# Side-chain replacements in an antibody Fv against a YhbY family RNA-binding protein

The target was a YhbY family RNA-binding protein from a Clostridiales bacterium.

Target sequence: MELKGKQRAYLRSLANNLDTILYVGKDGITDNIIREANDLLDKRELIKCAVQQNAPLSAKEAIIELCDRTSASPVQTIGRRFTIYRQNEEEPVITLP

Starting Fv, with the heavy chain (HC) and light chain (LC) each numbered sequentially: VH: QVQLVQSGAEVKKPGSSVKVSCKASGGFIGNYKISWVRQAPGQGLEWMGWIIPVYGKTNYAQKFQGRVIITADESSNTAYMELNSLKSEDTAVYYCAKLSETLPGGGDYEYVDVLLIWGQGTMVTVSS VL: DIVLTQTPLSLPVSLGDQASISCRSSQSLLDSDGYTYLHWYLQKPGQSPKLLIYKVSNLLSGVPDRFSGSGSGTDFTLKISRVEAEDLGVYFCSQTDEIGRVTFGAGTKLELK

Co-folded model of the target and the binder:
Amino acid sequence: MELKGKQRAYLRSLANNLDTILYVGKDGITDNIIREANDLLDKRELIKCAVQQNAPLSAKEAIIELCDRTSASPVQTIGRRFTIYRQNEEEPVITLP
Amino acid sequence: QVQLVQSGAEVKKPGSSVKVSCKASGGFIGNYKISWVRQAPGQGLEWMGWIIPVYGKTNYAQKFQGRVIITADESSNTAYMELNSLKSEDTAVYYCAKLSETLPGGGDYEYVDVLLIWGQGTMVTVSS
Amino acid sequence: DIVLTQTPLSLPVSLGDQASISCRSSQSLLDSDGYTYLHWYLQKPGQSPKLLIYKVSNLLSGVPDRFSGSGSGTDFTLKISRVEAEDLGVYFCSQTDEIGRVTFGAGTKLELK
Repeated sequence: MELKGKQRAYLRSLANNLDTILYVGKDGITDNIIREANDLLDKRELIKCAVQQNAPLSAKEAIIELCDRTSASPVQTIGRRFTIYRQNEEEPVITLP
Repeated sequence: QVQLVQSGAEVKKPGSSVKVSCKASGGFIGNYKISWVRQAPGQGLEWMGWIIPVYGKTNYAQKFQGRVIITADESSNTAYMELNSLKSEDTAVYYCAKLSETLPGGGDYEYVDVLLIWGQGTMVTVSS
Repeated sequence: DIVLTQTPLSLPVSLGDQASISCRSSQSLLDSDGYTYLHWYLQKPGQSPKLLIYKVSNLLSGVPDRFSGSGSGTDFTLKISRVEAEDLGVYFCSQTDEIGRVTFGAGTKLELK
């Protein structure tokens, strides 16, 4: 899903209140990380993630790969943290502008 | 406006277990990372672990690995810390605290990673 | 494991004195993002700890400007330019790592002579 500028700005405003709930470590984007991301996106739609210093990829690389693998939309990257969004079409939680 | 309110003081015998509760108000605990910190009388602060309630994932300090169980119940907006095989050395005040990655009113997404909001503390006394 | 060593453990003062408290880390706390997640808390008797200074030198809103923090790498300092009665208590430095684990120094008790 491609986000419009207004939608991305709204999601970034919500993300300011989120804590990091998914950590990408030394093994990078594994099948287990993808499964965990899918479960969290289903529950919250908008999740904050972080790469650890020992990760084999940057946050900018991780957001691209994880979004491709989960069909999520990138929202923002700041330092080692990144935020992704995927609507739960069956039970939406967030209403986009 | 977010507050953490803990269960009352407990007196326990050695070898038993204690479970301390930490109820959030003014916010949904599912959006938090909740830490537990203890302080023996006259001593410093000792971090025990955290939980990410929406995920159920925990991280424990090595000293407490195997004895501490941190859980959360989103429906009651409450986190719990259980410490097993109690010894006299476990006599302490136990705090829950929210790790805040940003500050209220911060407009630029600057990360701080501080324990900003603390419960009032729960005294646990272990004596024979 | 990171160890934070505070000195002194007890700091007797008179009201109006300048106070200085040191926190030394066993390894550099400079993060790859260019920030240092070294914080200072004050705990008054019978109370929970309260944040004063975050990321070395930033005062939390409402903290008087007689407090200051400085340092880099492994060596950090909290100063009070003129100690007031409300400043008495135990000061803790802390660090938060990249996954949210926290380490505390042993504390420095600021008390009247």

None of these antibodies was made or assayed; all structures and binding outcomes were computed.

## 1. HC Y109F

HC Tyr109, in CDR-H3, rested against target Asn16 and Ile78. In predicted binding, Y109F left the antibody on par with the starting design, which remained the current lead. The phenylalanine only grazed target Arg12 and Ile78, suggesting that neither the hydroxyl nor the closer packing was essential.

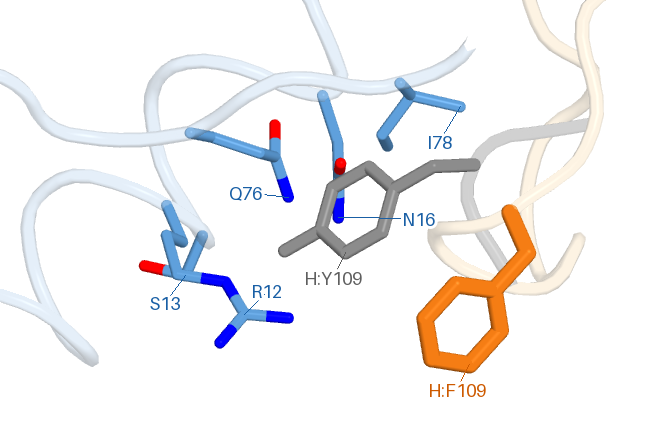
HC Y109F, with the old side chain in gray, the new one in orange, and target Arg12, Ser13, Asn16, Gln76 and Ile78 in blue. Dashes in these pictures mark polar contacts in a single prediction; the description keeps to bonds found in a majority of the models.

## 2. LC I99A

LC Ile99, in CDR-L3, packed against target Tyr23 and Gln52. For the I99A variant, predicted binding deteriorated. Alanine scarcely reached either residue. Although new contacts appeared elsewhere, including HC Trp50 against target Tyr23, they probably did not make up for the lost nonpolar surface.

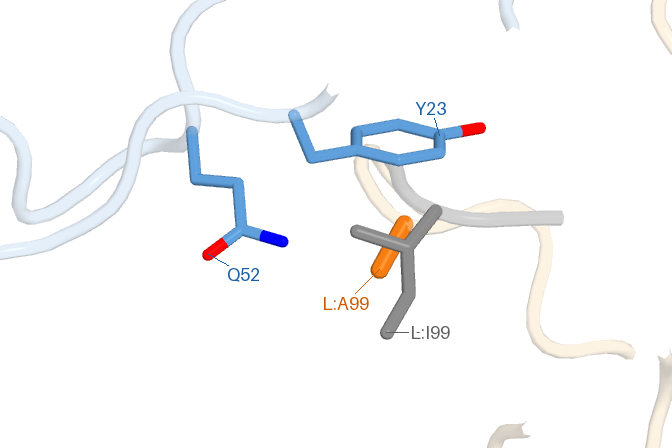
LC I99A beside target Tyr23 and Gln52.

## 3. LC I99V

This replacement trimmed one carbon from LC Ile99 where it met target Tyr23 and Gln52. With I99V in place, computed binding stayed about level, and isoleucine was retained. Valine preserved both contacts, so a slightly smaller branched side chain appeared sufficient.

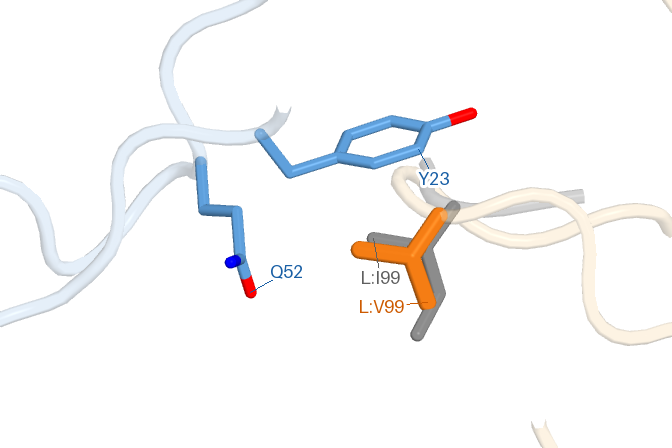
LC I99V beside target Tyr23 and Gln52.

## 4. HC K98Y

HC Lys98, at the base of CDR-H3, formed a salt bridge with target Asp19. K98Y was predicted to make the antibody inferior to the current lead. Tyrosine hydrogen-bonded to Asp19, while HC Thr102 lost its bond to the backbone of target Asn16. A neutral ring may have suited this acidic neighborhood less well than lysine.

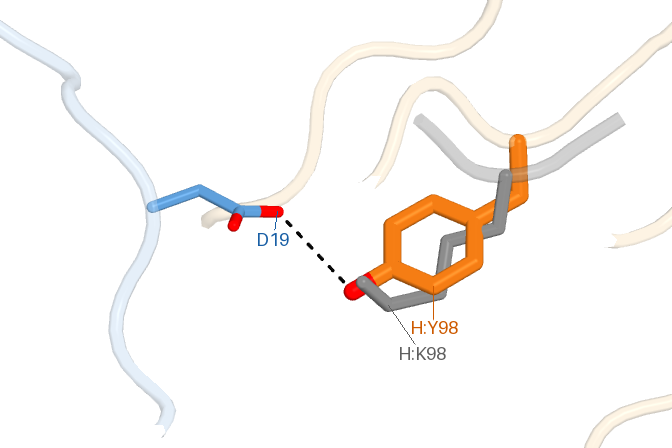
HC K98Y near target Asp19.

## 5. HC Y111R

HC Tyr111, in CDR-H3, hydrogen-bonded to target Lys48 and lay against Ile78 and Arg81. For the Y111R variant, predicted binding improved greatly, and it became the current lead.

Arginine kept only the packing on target Arg81, bringing two positive charges close together. Elsewhere, HC Lys33 gained a hydrogen bond to the backbone of target Thr20, HC Glu101 gained a backbone hydrogen bond to target Asp19, and HC Val54 exchanged packing on target Ile21 for Lys43. HC Glu101 stopped packing on target Thr20, and HC Thr102 released target Asn16. The local contacts did not explain the gain. Arginine may have offset the acidic residues of its own loop, letting the interface settle differently.

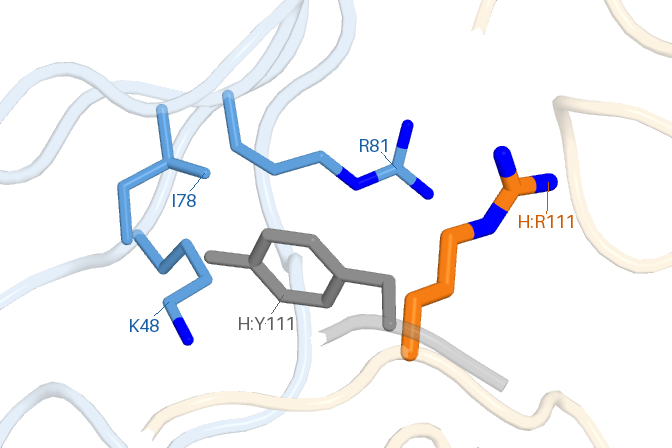
HC Y111R among target Lys48, Ile78 and Arg81.

## 6. HC R111E

This replacement reversed the charge of HC Arg111, which lay against target Arg81. With R111E in place, computed binding fell sharply. Glutamate kept the packing and formed a salt bridge with Arg81, but HC Lys33 lost its bond to target Thr20. Adding an acid to an already acidic loop possibly cost more than the ion pair returned.

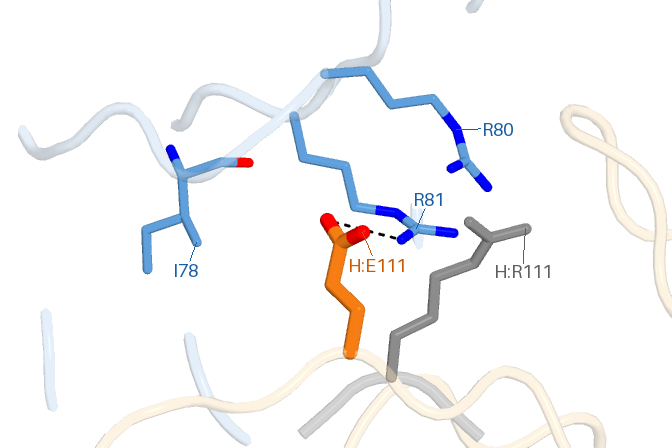
HC R111E with target Ile78, Arg80 and Arg81.

## 7. HC G106P

HC Gly106, in the middle of a glycine run in CDR-H3, brushed target Asn17. In modelled binding, G106P left the antibody behind the current lead. Proline made no lasting contact with the target and may have restricted a backbone shape that glycine allowed.

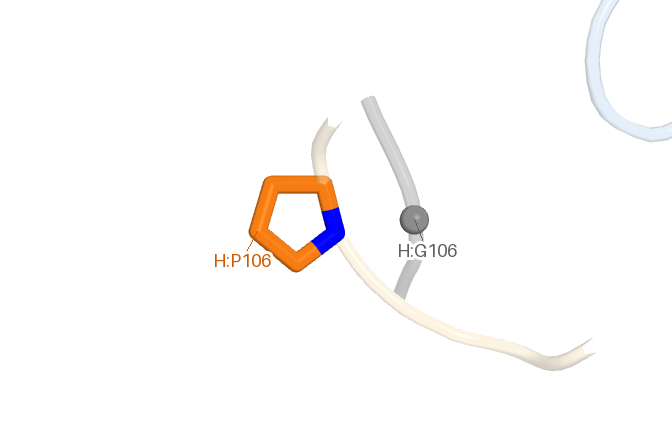
HC G106P, with no target residue close enough to be drawn.

## 8. HC R111G

This replacement removed the side chain through which HC Arg111 leaned on target Arg81. For the R111G variant, predicted binding deteriorated markedly. Glycine hardly met Arg81, which instead formed a salt bridge with HC Asp113. Hydrogen bonds from HC Gly107 to target Asn16 and from LC Ser32 to target Arg80 disappeared. Together with tyrosine and glutamate, this result suggested a preference for a long, positively charged side chain.

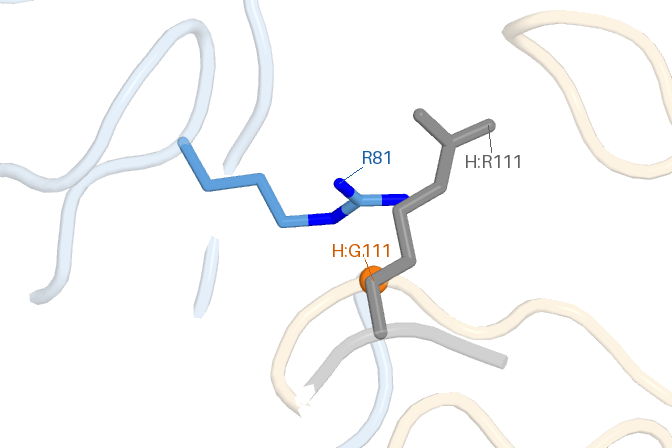
HC R111G beside target Arg81.

## 9. HC K33T

HC Lys33, in CDR-H1, hydrogen-bonded to target Tyr23 and the backbone of Thr20. With K33T in place, computed binding dropped steeply. The variant could not be placed reliably on the target, so its contacts were unknown. Threonine was probably too short to supply the bonds that lysine made.

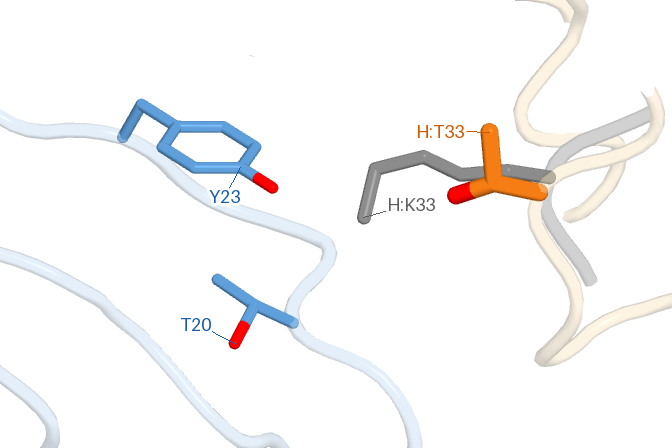
HC K33T with target Thr20 and Tyr23.

## 10. HC L115G

HC Leu115, near the end of CDR-H3, had no persistent contact with the target. L115G was predicted to make the antibody far inferior to the current lead. No dependable bound arrangement emerged, so contacts could not explain the loss. Leucine may have supported the loop from within the antibody, where glycine would leave a cavity and add flexibility.

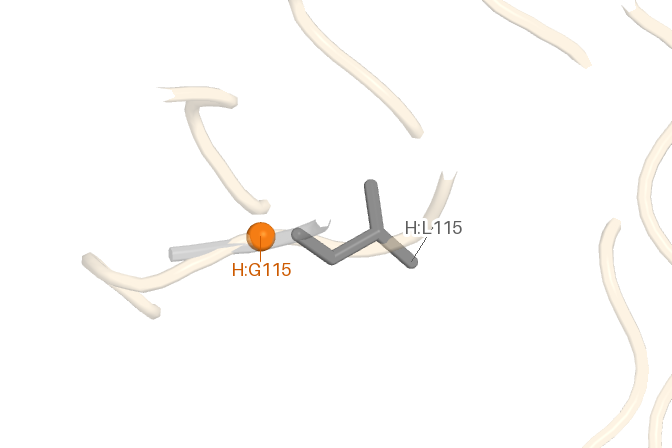
HC L115G laid onto the current lead's pose, with no target residue near enough to be drawn.

## 11. LC S32P

LC Ser32, in CDR-L1, hydrogen-bonded to target Arg80. For the S32P variant, predicted binding improved, and it became the current lead, with HC Y111R retained. Proline gave up the hydrogen bond and settled against target Gln53, while HC Glu101 regained its packing on target Thr20. The ring plausibly steadied CDR-L1 while offering a compact contact surface.

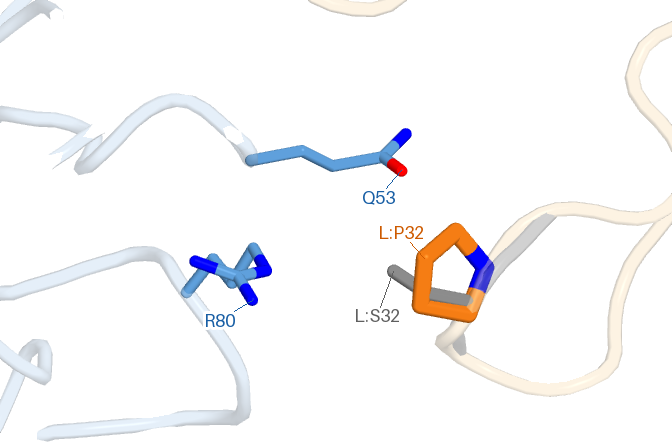
LC S32P near target Gln53 and Arg80.

## 12. HC K98P

In the current lead, HC Lys98 made only glancing contact with target Asp19. With K98P in place, modelled binding fell. Proline had no stable target contact. HC Lys33 gained packing on target Tyr23, but HC Gly30 lost its bond to target Arg44, and HC Tyr55 and Lys57 lost their interactions with target Glu36. As with tyrosine, the changes reached beyond the site, suggesting that lysine helped position the heavy-chain loops.

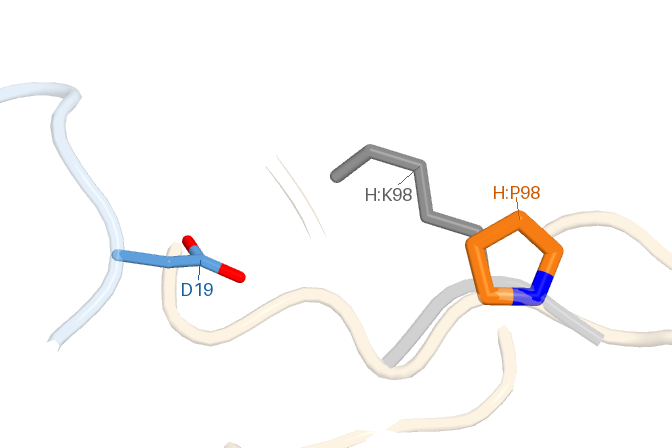
HC K98P near target Asp19.

## 13. LC I99M

LC Ile99 still lay against target Tyr23 and Gln52. In predicted binding, I99M made the antibody inferior to the current lead. Methionine kept both contacts, although HC Glu101 no longer packed on target Thr20. Considered alongside alanine and valine, this pointed to a preference for a compact, β-branched shape over a tiny or flexible one.

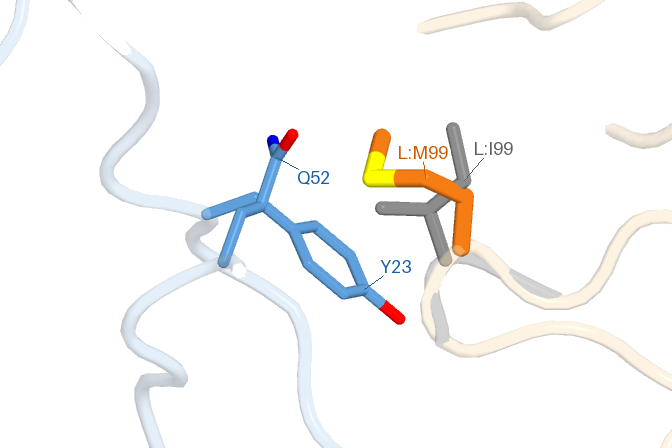
LC I99M beside target Tyr23 and Gln52.

## 14. LC P32Y

LC Pro32 rested on target Gln53. For the P32Y variant, computed binding deteriorated. Tyrosine kept that packing and added a hydrogen bond to Gln53, while HC Lys33 lost its bond to target Thr20. Since serine and tyrosine both made hydrogen bonds yet trailed proline, backbone restraint probably mattered more here.

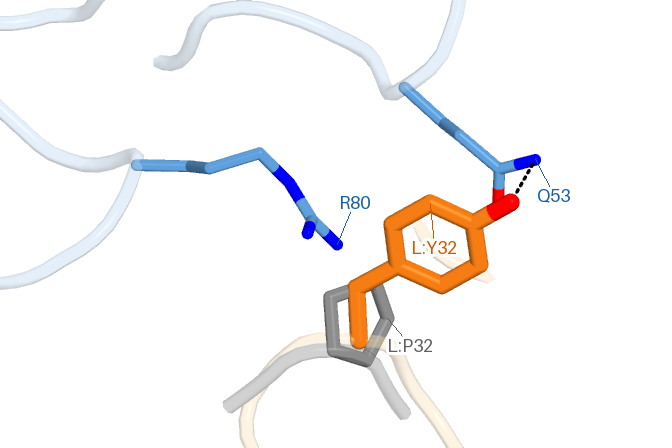
LC P32Y near target Gln53 and Arg80.

## 15. LC D33N

LC Asp33, in CDR-L1, made no consistent contact with the target. With D33N in place, predicted binding fell substantially. Asparagine lightly touched target Arg80, and HC Asp108 gained a salt bridge with target Lys48. However, HC Gly30, Lys33 and Gly107 lost their hydrogen bonds to target Arg44, Thr20 and Asn16, respectively. The local contacts did not account for the loss; aspartate may have attracted the nearby basic surface from a distance.

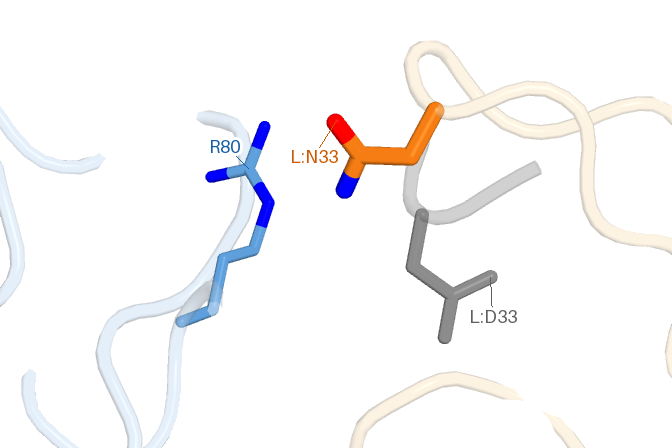
LC D33N near target Arg80.

## Final design and the target's preferences

The best design combined HC Y111R with LC S32P and was predicted to bind far better than the starting Fv, with a confidently modelled interface.

Final sequence: VH: QVQLVQSGAEVKKPGSSVKVSCKASGGFIGNYKISWVRQAPGQGLEWMGWIIPVYGKTNYAQKFQGRVIITADESSNTAYMELNSLKSEDTAVYYCAKLSETLPGGGDYERVDVLLIWGQGTMVTVSS VL: DIVLTQTPLSLPVSLGDQASISCRSSQSLLDPDGYTYLHWYLQKPGQSPKLLIYKVSNLLSGVPDRFSGSGSGTDFTLKISRVEAEDLGVYFCSQTDEIGRVTFGAGTKLELK

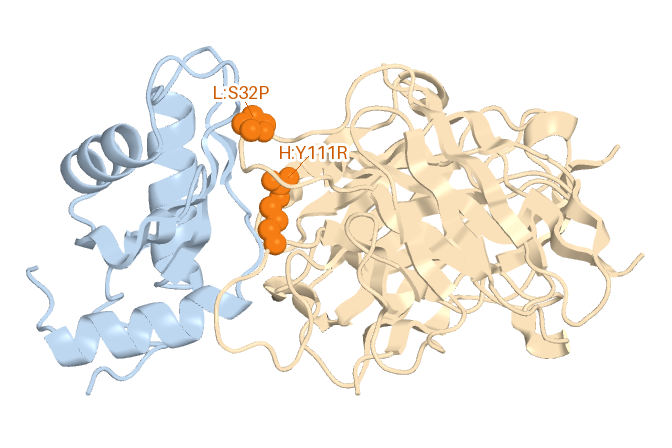
The whole final complex, with the target in pale blue, the antibody in pale orange, and side chains that differ from the start as orange spheres.

The predictions favored a polar network around target Asp19, Thr20 and Tyr23, supplied by the long side chain of HC Lys33 and by HC Glu101, which also paired with target Arg81. They preferred arginine at HC 111 against that same Arg81, despite the like charges. Either tyrosine or phenylalanine served at HC 109, near target Ile78. In the light chain, they favored proline at position 32 against target Gln53, and isoleucine or valine at position 99 against target Tyr23 and Gln52.

Other modelled contacts, like those of HC Glu101, were never probed by replacement. HC Ile52, Val54 and Tyr55 covered a nonpolar patch at target Ile21 and Leu40. HC Lys57 and Glu74 formed salt bridges with target Glu36 and Arg44, respectively, and LC Glu98 engaged target Gln52 and Gln53.

The predictions also favored keeping HC Lys98, Gly106 and Leu115 and LC Asp33, although these made little or no direct contact. They disfavored shortening HC Lys33, putting proline at HC 98 or 106, removing the HC Leu115 side chain, and neutralizing LC Asp33. Alanine or methionine at LC 99 and glycine at HC 111 were likewise disfavored. So were glutamate at HC 111 and tyrosine at LC 32, each of which added an attractive local bond while one was lost elsewhere in the interface.